# Substitutions in a minibinder against 6-carboxy-5,6,7,8-tetrahydropterin synthase

The target is the enzyme 6-carboxy-5,6,7,8-tetrahydropterin synthase. The site of interest spans two strands, the loops beside them and a little of a helix, and is rich in histidines and charged side chains.

Target sequence: MPSYLLRVLTRFEAAHHLTSYKGAPEPAHGHSWRVEAALEASALDAEGMAWDFVEVQGALRDLASRLDHRDINTVPPFDRVSPTTERIAAWFFDELAGKLPGAPLVEVTVWEGPDCSATYRP

Starting minibinder, 90 residues: GREYRPLIERLARRQGSERFRDAALYVIDRFPDVELYVHENSEPVSVNFRRKGKQVLVSASVMDGRRSFFILDLNTNEEVEKEELERRLR

The two are predicted to dock like this:
Amino acid sequence: MPSYLLRVLTRFEAAHHLTSYKGAPEPAHGHSWRVEAALEASALDAEGMAWDFVEVQGALRDLASRLDHRDINTVPPFDRVSPTTERIAAWFFDELAGKLPGAPLVEVTVWEGPDCSATYRP
Amino acid sequence: GREYRPLIERLARRQGSERFRDAALYVIDRFPDVELYVHENSEPVSVNFRRKGKQVLVSASVMDGRRSFFILDLNTNEEVEKEELERRLR
Repeated sequence: MPSYLLRVLTRFEAAHHLTSYKGAPEPAHGHSWRVEAALEASALDAEGMAWDFVEVQGALRDLASRLDHRDINTVPPFDRVSPTTERIAAWFFDELAGKLPGAPLVEVTVWEGPDCSATYRP
Repeated sequence: GREYRPLIERLARRQGSERFRDAALYVIDRFPDVELYVHENSEPVSVNFRRKGKQVLVSASVMDGRRSFFILDLNTNEEVEKEELERRLR
């Protein structure tokens, strides 16, 4: 049976630092971040859509706006845990799932600059 | 201070950012004792200016044709304008 994989991406600019890197905190620094949410469905609605991109895009942009032009280390839970790319991906997933109840969200990928990413799958 | 000018000019050229250049040069000229940290493999180009326990990030990027520039007081997590730099690093 075929399935549909929907991807929605947003971007933000934020500072962060790892609170322990090789035993010591690193200095705060900025990255250009990308966040991609993926939804998977096997059926389409009466209008031929698996899910409304506008809803996903709005929710994803709202979450990104909480980090944009800020220090991620000040945004809970990252005020208490080191904001690794892996944890940021999990945070986006959990928050997005809460904003879009019933959405068939399968993963979130976060890019820390152009070359490195982490994907969270529950 | 002034020893950082070639670095700042290079970073400003890489991003094509006059706002970054103006802000960063202002800091190194105003505060000869300022220290800085640069994370050159990042997007954006960002400089964390440090002085007397104060930290201010000056950041510029071009990502997918979109320009971004901001100044962040890392002690207060407040975005600030260039005109605030002296007070924030004093």

All structures and binding effects described here come from computation, not experiment.

The binder meets the site with five strands and their loops. Strands 1 and 2 lie along the target segment from Pro27 to Ser32, strand 3 reaches across to target Arg11, Glu13 and Arg34, and strands 4 and 5 meet the target loop from His69 to Asp71. Each step modifies the parent, meaning the best design so far. Target residues are always labelled as such, and all others belong to the binder.

## Step 1: Tyr37Ser

Tyr37, on strand 1, rests against target Pro27 and His29. Replacing it with serine has a marked consequence for complex formation: a large predicted loss. Ser37 only grazes target Pro27, and the hydrogen bond from Ser68 to target His69 disappears. Serine is probably too small to cover this loop, and the starting design remains the parent.

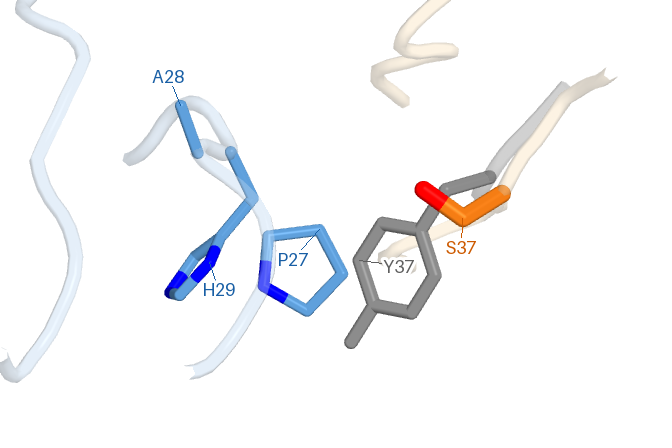
Tyr37Ser beside target Pro27, Ala28 and His29, with the old side chain gray, the new one orange and target residues blue. These views use one predicted model apiece and draw its polar contacts as dashes; only those that persist from model to model count as bonds in the text.

## Step 2: Phe70Tyr

Phe70, on strand 4, lies against target Glu13 and His69. What a tyrosine here does to predicted binding is strengthen it, and this variant becomes the parent. The ring keeps both partners, while Asp64 gains a salt bridge to target Arg34. A hydroxyl may suit these polar surroundings, but it forms no evident hydrogen bond to the target, so the local contacts do not explain the gain.

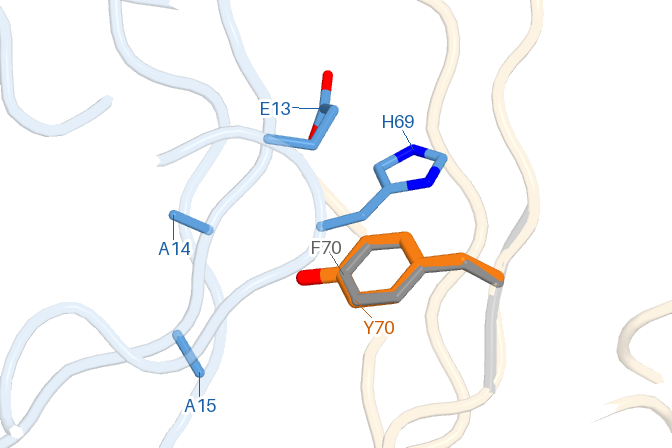
Phe70Tyr with target Glu13, Ala14, Ala15 and His69.

## Step 3: Arg50Phe + Tyr70Thr

Arg50, on strand 2, touches target Pro27, and Tyr70 covers target Glu13 and His69. If phenylalanine and threonine replace them, binding is predicted to weaken greatly, so the parent stands. The variant cannot be placed reliably on the target. Losing the ring at position 70 is a plausible cause, though the two effects are not separated.

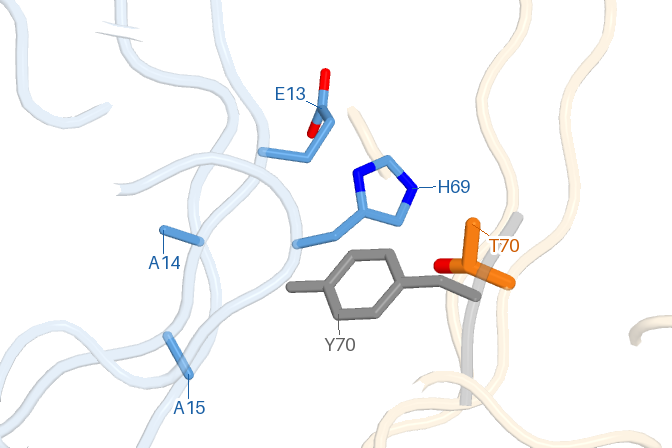
Tyr70Thr near target Glu13 and His69.

## Step 4: Tyr37Met + Leu72Asn

In this parent Tyr37 contacts target Pro27, and Leu72, on strand 4, lies against target Arg70 and Asp71. With methionine and asparagine in their places, computed binding shows a large decrease, and the pair is discarded. Met37 still reaches the proline, while Asn72 trades the leucine's packing for a hydrogen bond to the backbone of target His69. That bond may not repay the cost of taking an amide out of water, although the missing tyrosine ring could also matter.

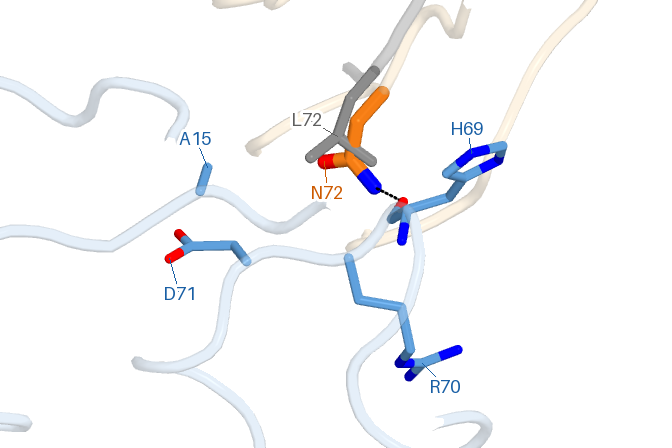
Leu72Asn beside target His69, Arg70 and Asp71.

## Step 5: Ser59Tyr

Ser59, on strand 3, has no lasting contact with the target. The predicted outcome of placing tyrosine here is a loss of binding, so serine stays. Tyr59 hydrogen-bonds to target Glu13, Ser32 and the His31 backbone, but Pro44 leaves target Ser32 and Ser68 loses its bond to target His69. The bulky ring seems to win its contacts at the expense of the existing fit.

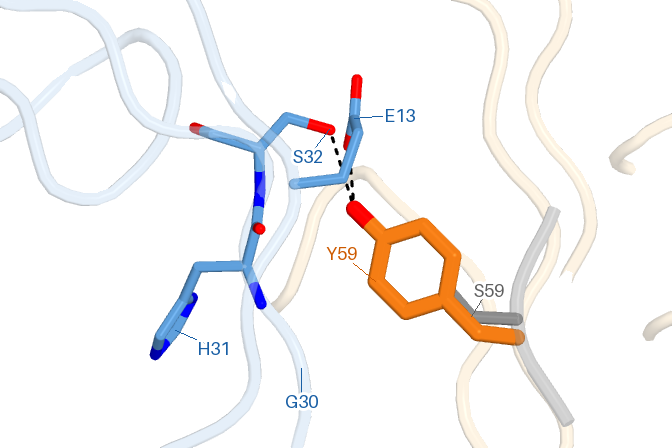
Ser59Tyr among target Glu13, Gly30, His31 and Ser32.

## Step 6: Leu72Pro

Proline replaces the leucine that rests on target Arg70 and Asp71. The modelled consequence for complex formation is a large loss, and Leu72 is kept. Pro72 touches the same residues, but Asn77 loses its hydrogen bonds to target Thr74 and the Asp71 backbone. Proline lacks a backbone NH and fits strands poorly, so it may distort strand 4 and the adjoining strand 5.

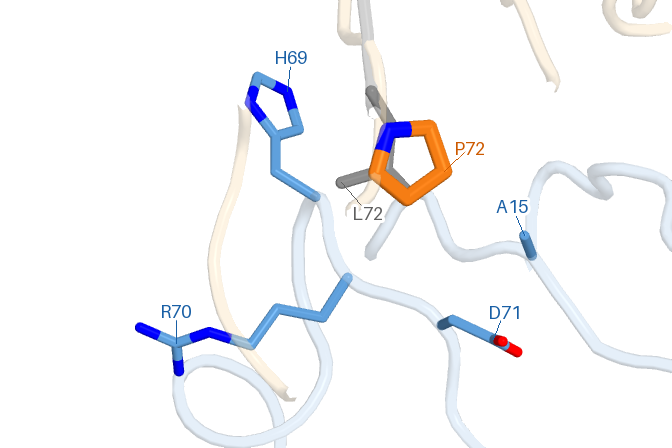
Leu72Pro with target His69, Arg70 and Asp71.

## Step 7: Tyr37Asn + Ser46Lys

Tyr37 sits on target Pro27, while Ser46, on strand 2, brushes target Gly30. What asparagine and lysine do to predicted binding is weaken it sharply, and neither is retained. No dependable bound arrangement emerges. Lysine may be too long for a position so near the target backbone, but removing Tyr37 was already costly in step 1.

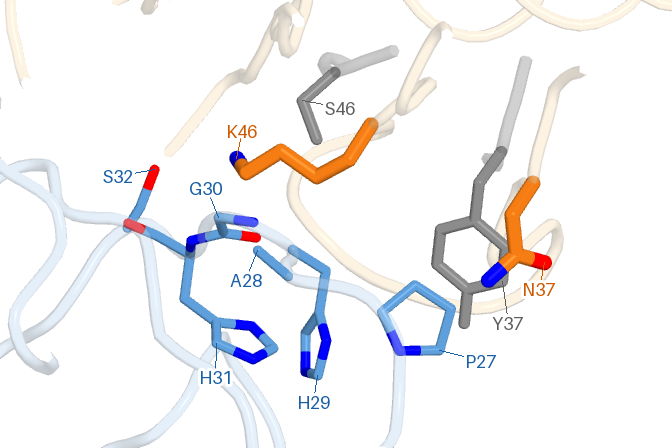
Tyr37Asn + Ser46Lys along target Pro27 to Ser32.

## Step 8: Glu43Arg + Asn77Met

The loop residue Glu43 touches target Ser32 and Pro114 and forms a salt bridge with target Arg34. Asn77, on strand 5, lies against target Arg70 and hydrogen-bonds to target Thr74 and the Asp71 backbone. If arginine and methionine are introduced, binding is expected to fall steeply, so the parent is unchanged.

Arg43 keeps only target Pro114, and Met77 touches target Asp71 and Thr74 without hydrogen bonds. Either the charge reversal near a target arginine or the loss of those bonds could be responsible.

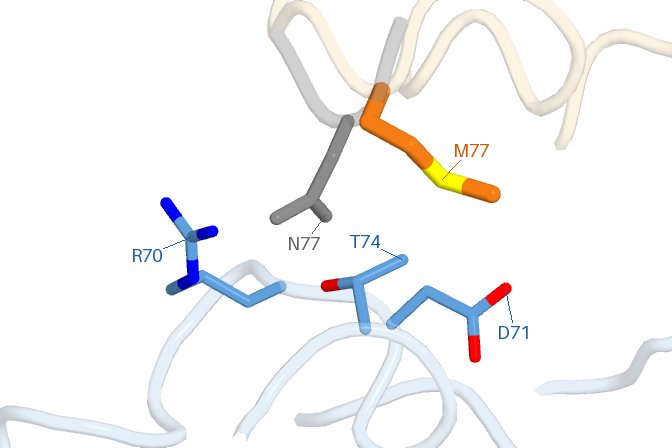
Asn77Met beside target Arg70, Asp71 and Thr74.

## Step 9: Tyr37Leu + Ser46Arg

Leucine replaces the ring on target Pro27, and arginine replaces the serine near target Gly30. The computed change in binding is a large decrease, and the pair is dropped. The model finds no convincing placement. As in step 7, a lost ring is confounded with a long, positive side chain at position 46.

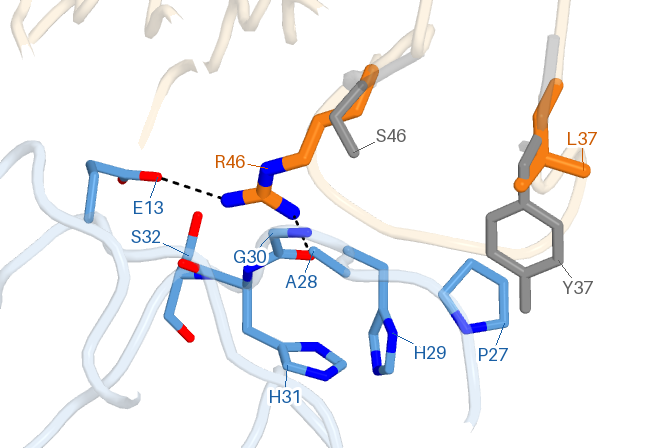
Tyr37Leu + Ser46Arg with target Glu13 and Pro27 to Ser32.

## Step 10: Arg50Glu

Arg50 leans on target Pro27, and glutamate reverses its charge. The predicted outcome is no real change in binding, and the parent keeps arginine. Glu50 makes no persistent target contact, while Asn41 gains a hydrogen bond to the backbone of target Gly30. The arginine's contact appears dispensable, or the new bond offsets its loss.

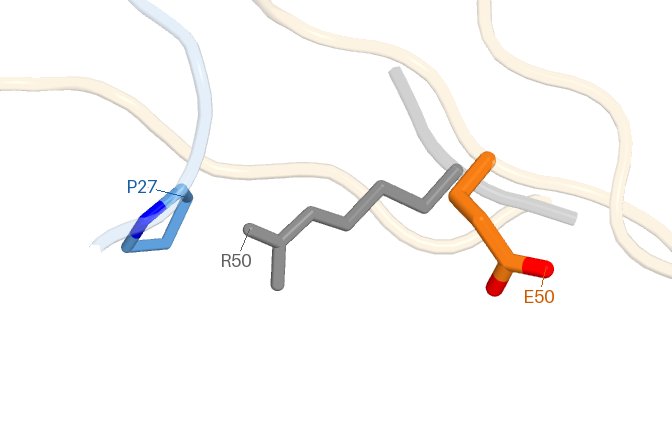
Arg50Glu near target Pro27.

## Step 11: Glu43Asn + Tyr70Phe

Asparagine removes the charge that pairs with target Arg34, and phenylalanine restores the original ring on target Glu13 and His69. The expected consequence for complex formation is a loss, so neither is adopted. Asn43 merely skims target Pro114, whereas Phe70 keeps both partners. Undoing step 2 could account for the result, and the missing salt bridge may add to it.

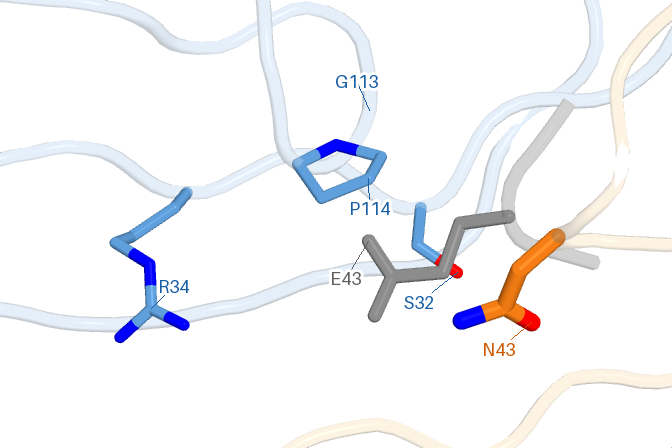
Glu43Asn with target Ser32, Arg34 and Pro114.

## Step 12: Pro44Ser + Asn77Asp

Pro44, on strand 2, lies across target Gly30, His31 and Ser32, and Asn77 engages target Arg70, Asp71 and Thr74. What serine and aspartate together do to predicted binding is strengthen it. Both join Tyr70 in the new parent.

Asp77 preserves the asparagine's hydrogen bonds and adds a salt bridge to target Arg70, while Ser44 retains only a faint contact with target Ser32. Adding a complementary charge with little change of shape is an attractive explanation, but neither substitution is tested alone.

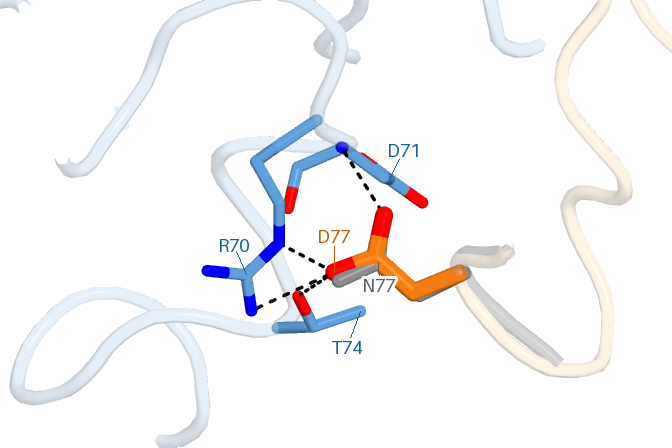
Asn77Asp beside target Arg70, Asp71 and Thr74.

## Step 13: Leu57Gln + Asp64Glu

Leu57, on strand 3, presses against target His29, and the loop residue Asp64 pairs with target Arg11 and Arg34. If they become glutamine and glutamate, binding is predicted to weaken greatly, and the parent stands. Glu64 keeps both salt bridges but no longer packs against target Arg11. Gln57 makes only glancing contacts, and Tyr37 loses the contact it has with target His29 in this parent. Poorer packing around that histidine may be part of the cost.

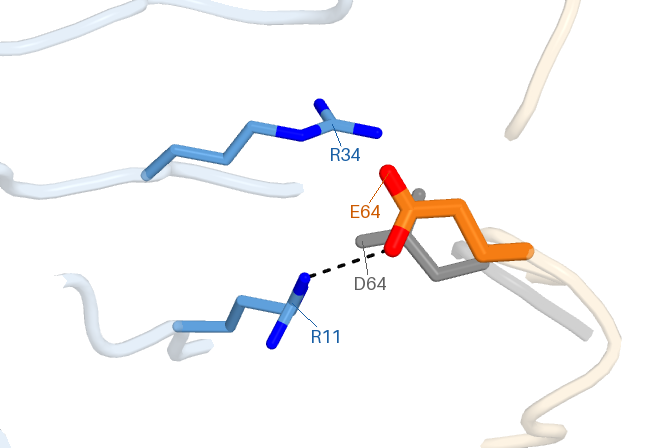
Asp64Glu with target Arg11 and Arg34.

## Step 14: Tyr70Met

Methionine replaces the ring lying on target Glu13 and His69. Computed binding shows a large decrease, so Tyr70 stays. Met70 scarcely reaches target His69, and Asp64, Leu72 and Leu74 also lose packing. This single substitution suggests that a flat, rigid ring both covers the patch and steadies the contacts around it.

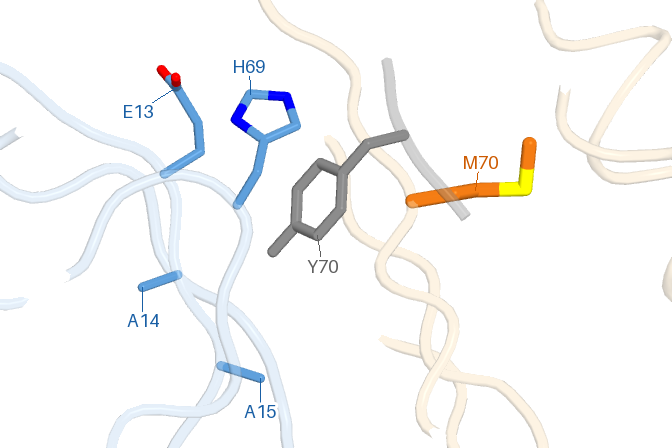
Tyr70Met near target Glu13 and His69.

## Step 15: Ser61His + Glu79Thr

Ser61, on strand 3, hydrogen-bonds to target Glu13, as Glu79, on strand 5, does to target His69. The predicted outcome of introducing histidine and threonine is a large loss of binding, and both are rejected. The bound position is too uncertain for contacts to be read. Histidine may be too bulky for the first bond, or threonine too short for the second.

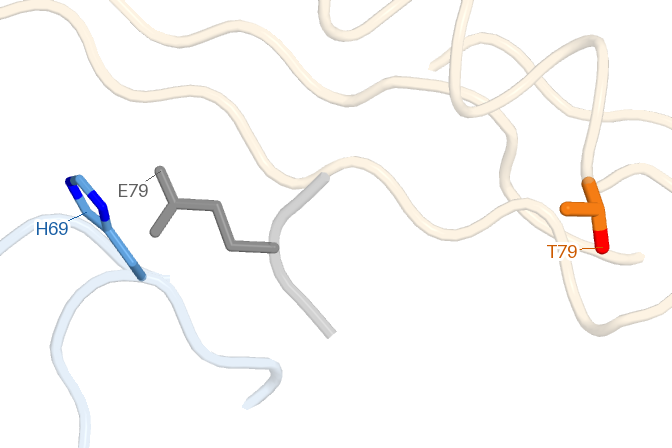
Glu79Thr near target His69, with the variant superimposed on the parent's pose.

## Step 16: His39Tyr + Tyr70Trp

His39, on strand 1, touches target His29, and Tyr70 touches target Glu13 and His69. Enlarging both rings makes essentially no difference to predicted complex formation, so the parent is retained. The old partners remain, with Tyr39 adding target His31 and Trp70 adding target Ala14 and Ala15. Both rings may be tolerated, or their effects may cancel.

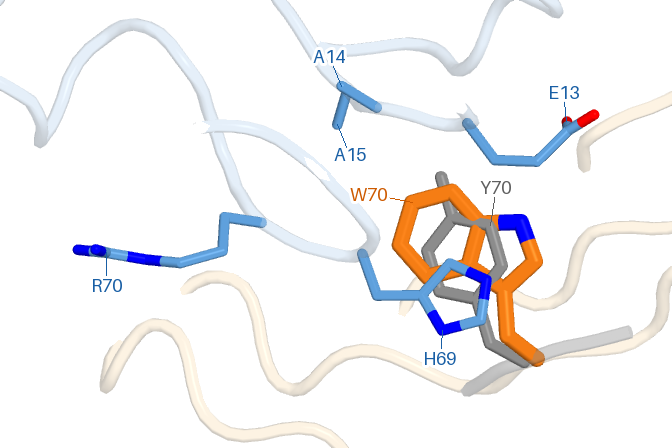
Tyr70Trp among target Glu13, Ala14, Ala15, His69 and Arg70.

## Step 17: Leu74Tyr

Leu74, in a loop, contacts target Ala28 and Asp71. What tyrosine does to modelled binding is weaken it, and leucine stays. Tyr74 keeps those partners, reaches target Ala15, and hydrogen-bonds to target His17, Asp71 and Asn73. These contacts do not explain the loss, though stripping water from polar groups may cost more than the new bonds return.

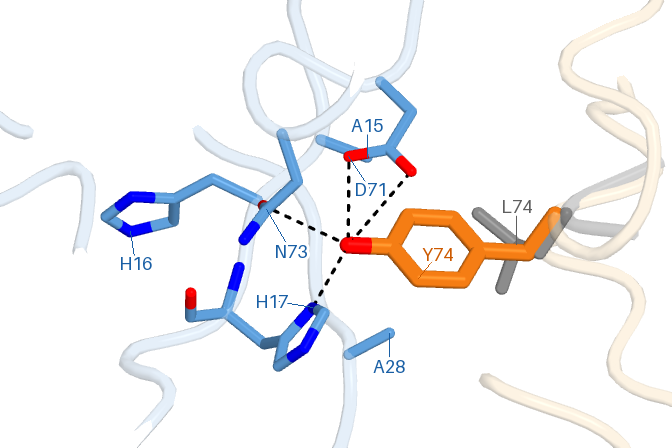
Leu74Tyr with target Ala15, His17, Ala28, Asp71 and Asn73.

## Step 18: His39Pro + Glu79Leu

His39 rests on target His29, and Glu79 hydrogen-bonds to target His69. If proline and leucine take their places, binding is expected to weaken severely, and the pair is set aside. Both still touch their histidines, but the hydrogen bond is gone and the binder shifts on the target. A strand disturbed by proline and the lost polar contact are both plausible causes.

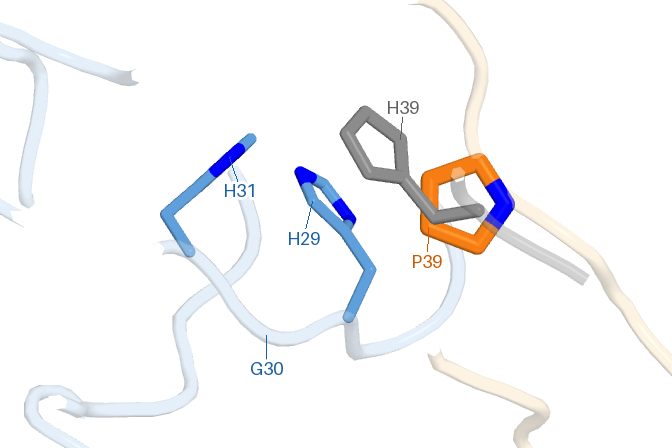
His39Pro beside target His29, Gly30 and His31.

## Step 19: Asp64Glu + Tyr70Trp

Glutamate lengthens the side chain that pairs with target Arg11 and Arg34, and tryptophan enlarges the ring on target Glu13 and His69. The computed change in binding is a large decrease, leaving the parent in place. No trustworthy complex is obtained. Because Trp70 is tolerated alongside Tyr39, and Glu64 also features in the loss at step 13, suspicion falls on the longer acid, although it is never isolated.

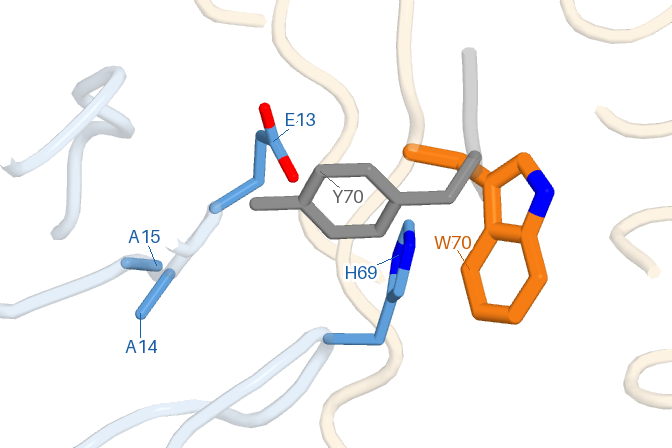
Tyr70Trp with target Glu13, Ala14, Ala15 and His69.

## Phe70Tyr + Pro44Ser + Asn77Asp

The best design overall comes from step 12. It is predicted to bind better than the starting design, and its interface is modelled with confidence.

Final sequence: GREYRPLIERLARRQGSERFRDAALYVIDRFPDVELYVHENSESVSVNFRRKGKQVLVSASVMDGRRSFYILDLNTDEEVEKEELERRLR

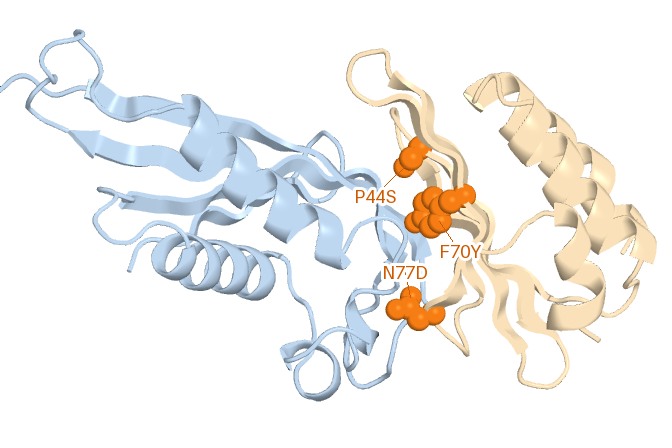
The final complex, with the target pale blue, the binder pale orange and the side chains of Ser44, Tyr70 and Asp77 as orange spheres.

## What this target asks of a binder

The predictions favor aromatic rings at position 37, against target Pro27 and His29, and at position 70, against target Glu13 and His69, where tyrosine outperforms phenylalanine. They also favor keeping the leucines at positions 57, 72 and 74, although the evidence for 57 comes from a paired substitution.

Around this packing, the preferred design meets the target's arginines with acids: Glu43 for target Arg34, Asp64 for target Arg11 and Arg34, and Asp77 for target Arg70. Small serines at 46 and 61 hydrogen-bond to the target's Gly30 backbone and Glu13, and Glu79 bonds to target His69. These preferences rest on paired substitutions and are individually less certain.

The predictions argue against introducing proline into the contacting strands, removing the rings at 37 and 70, or placing tyrosine at 59 or 74, where extra contacts accompany weaker computed binding. They favor modest changes in polarity or charge that preserve the shape of side chains already fitted to the site.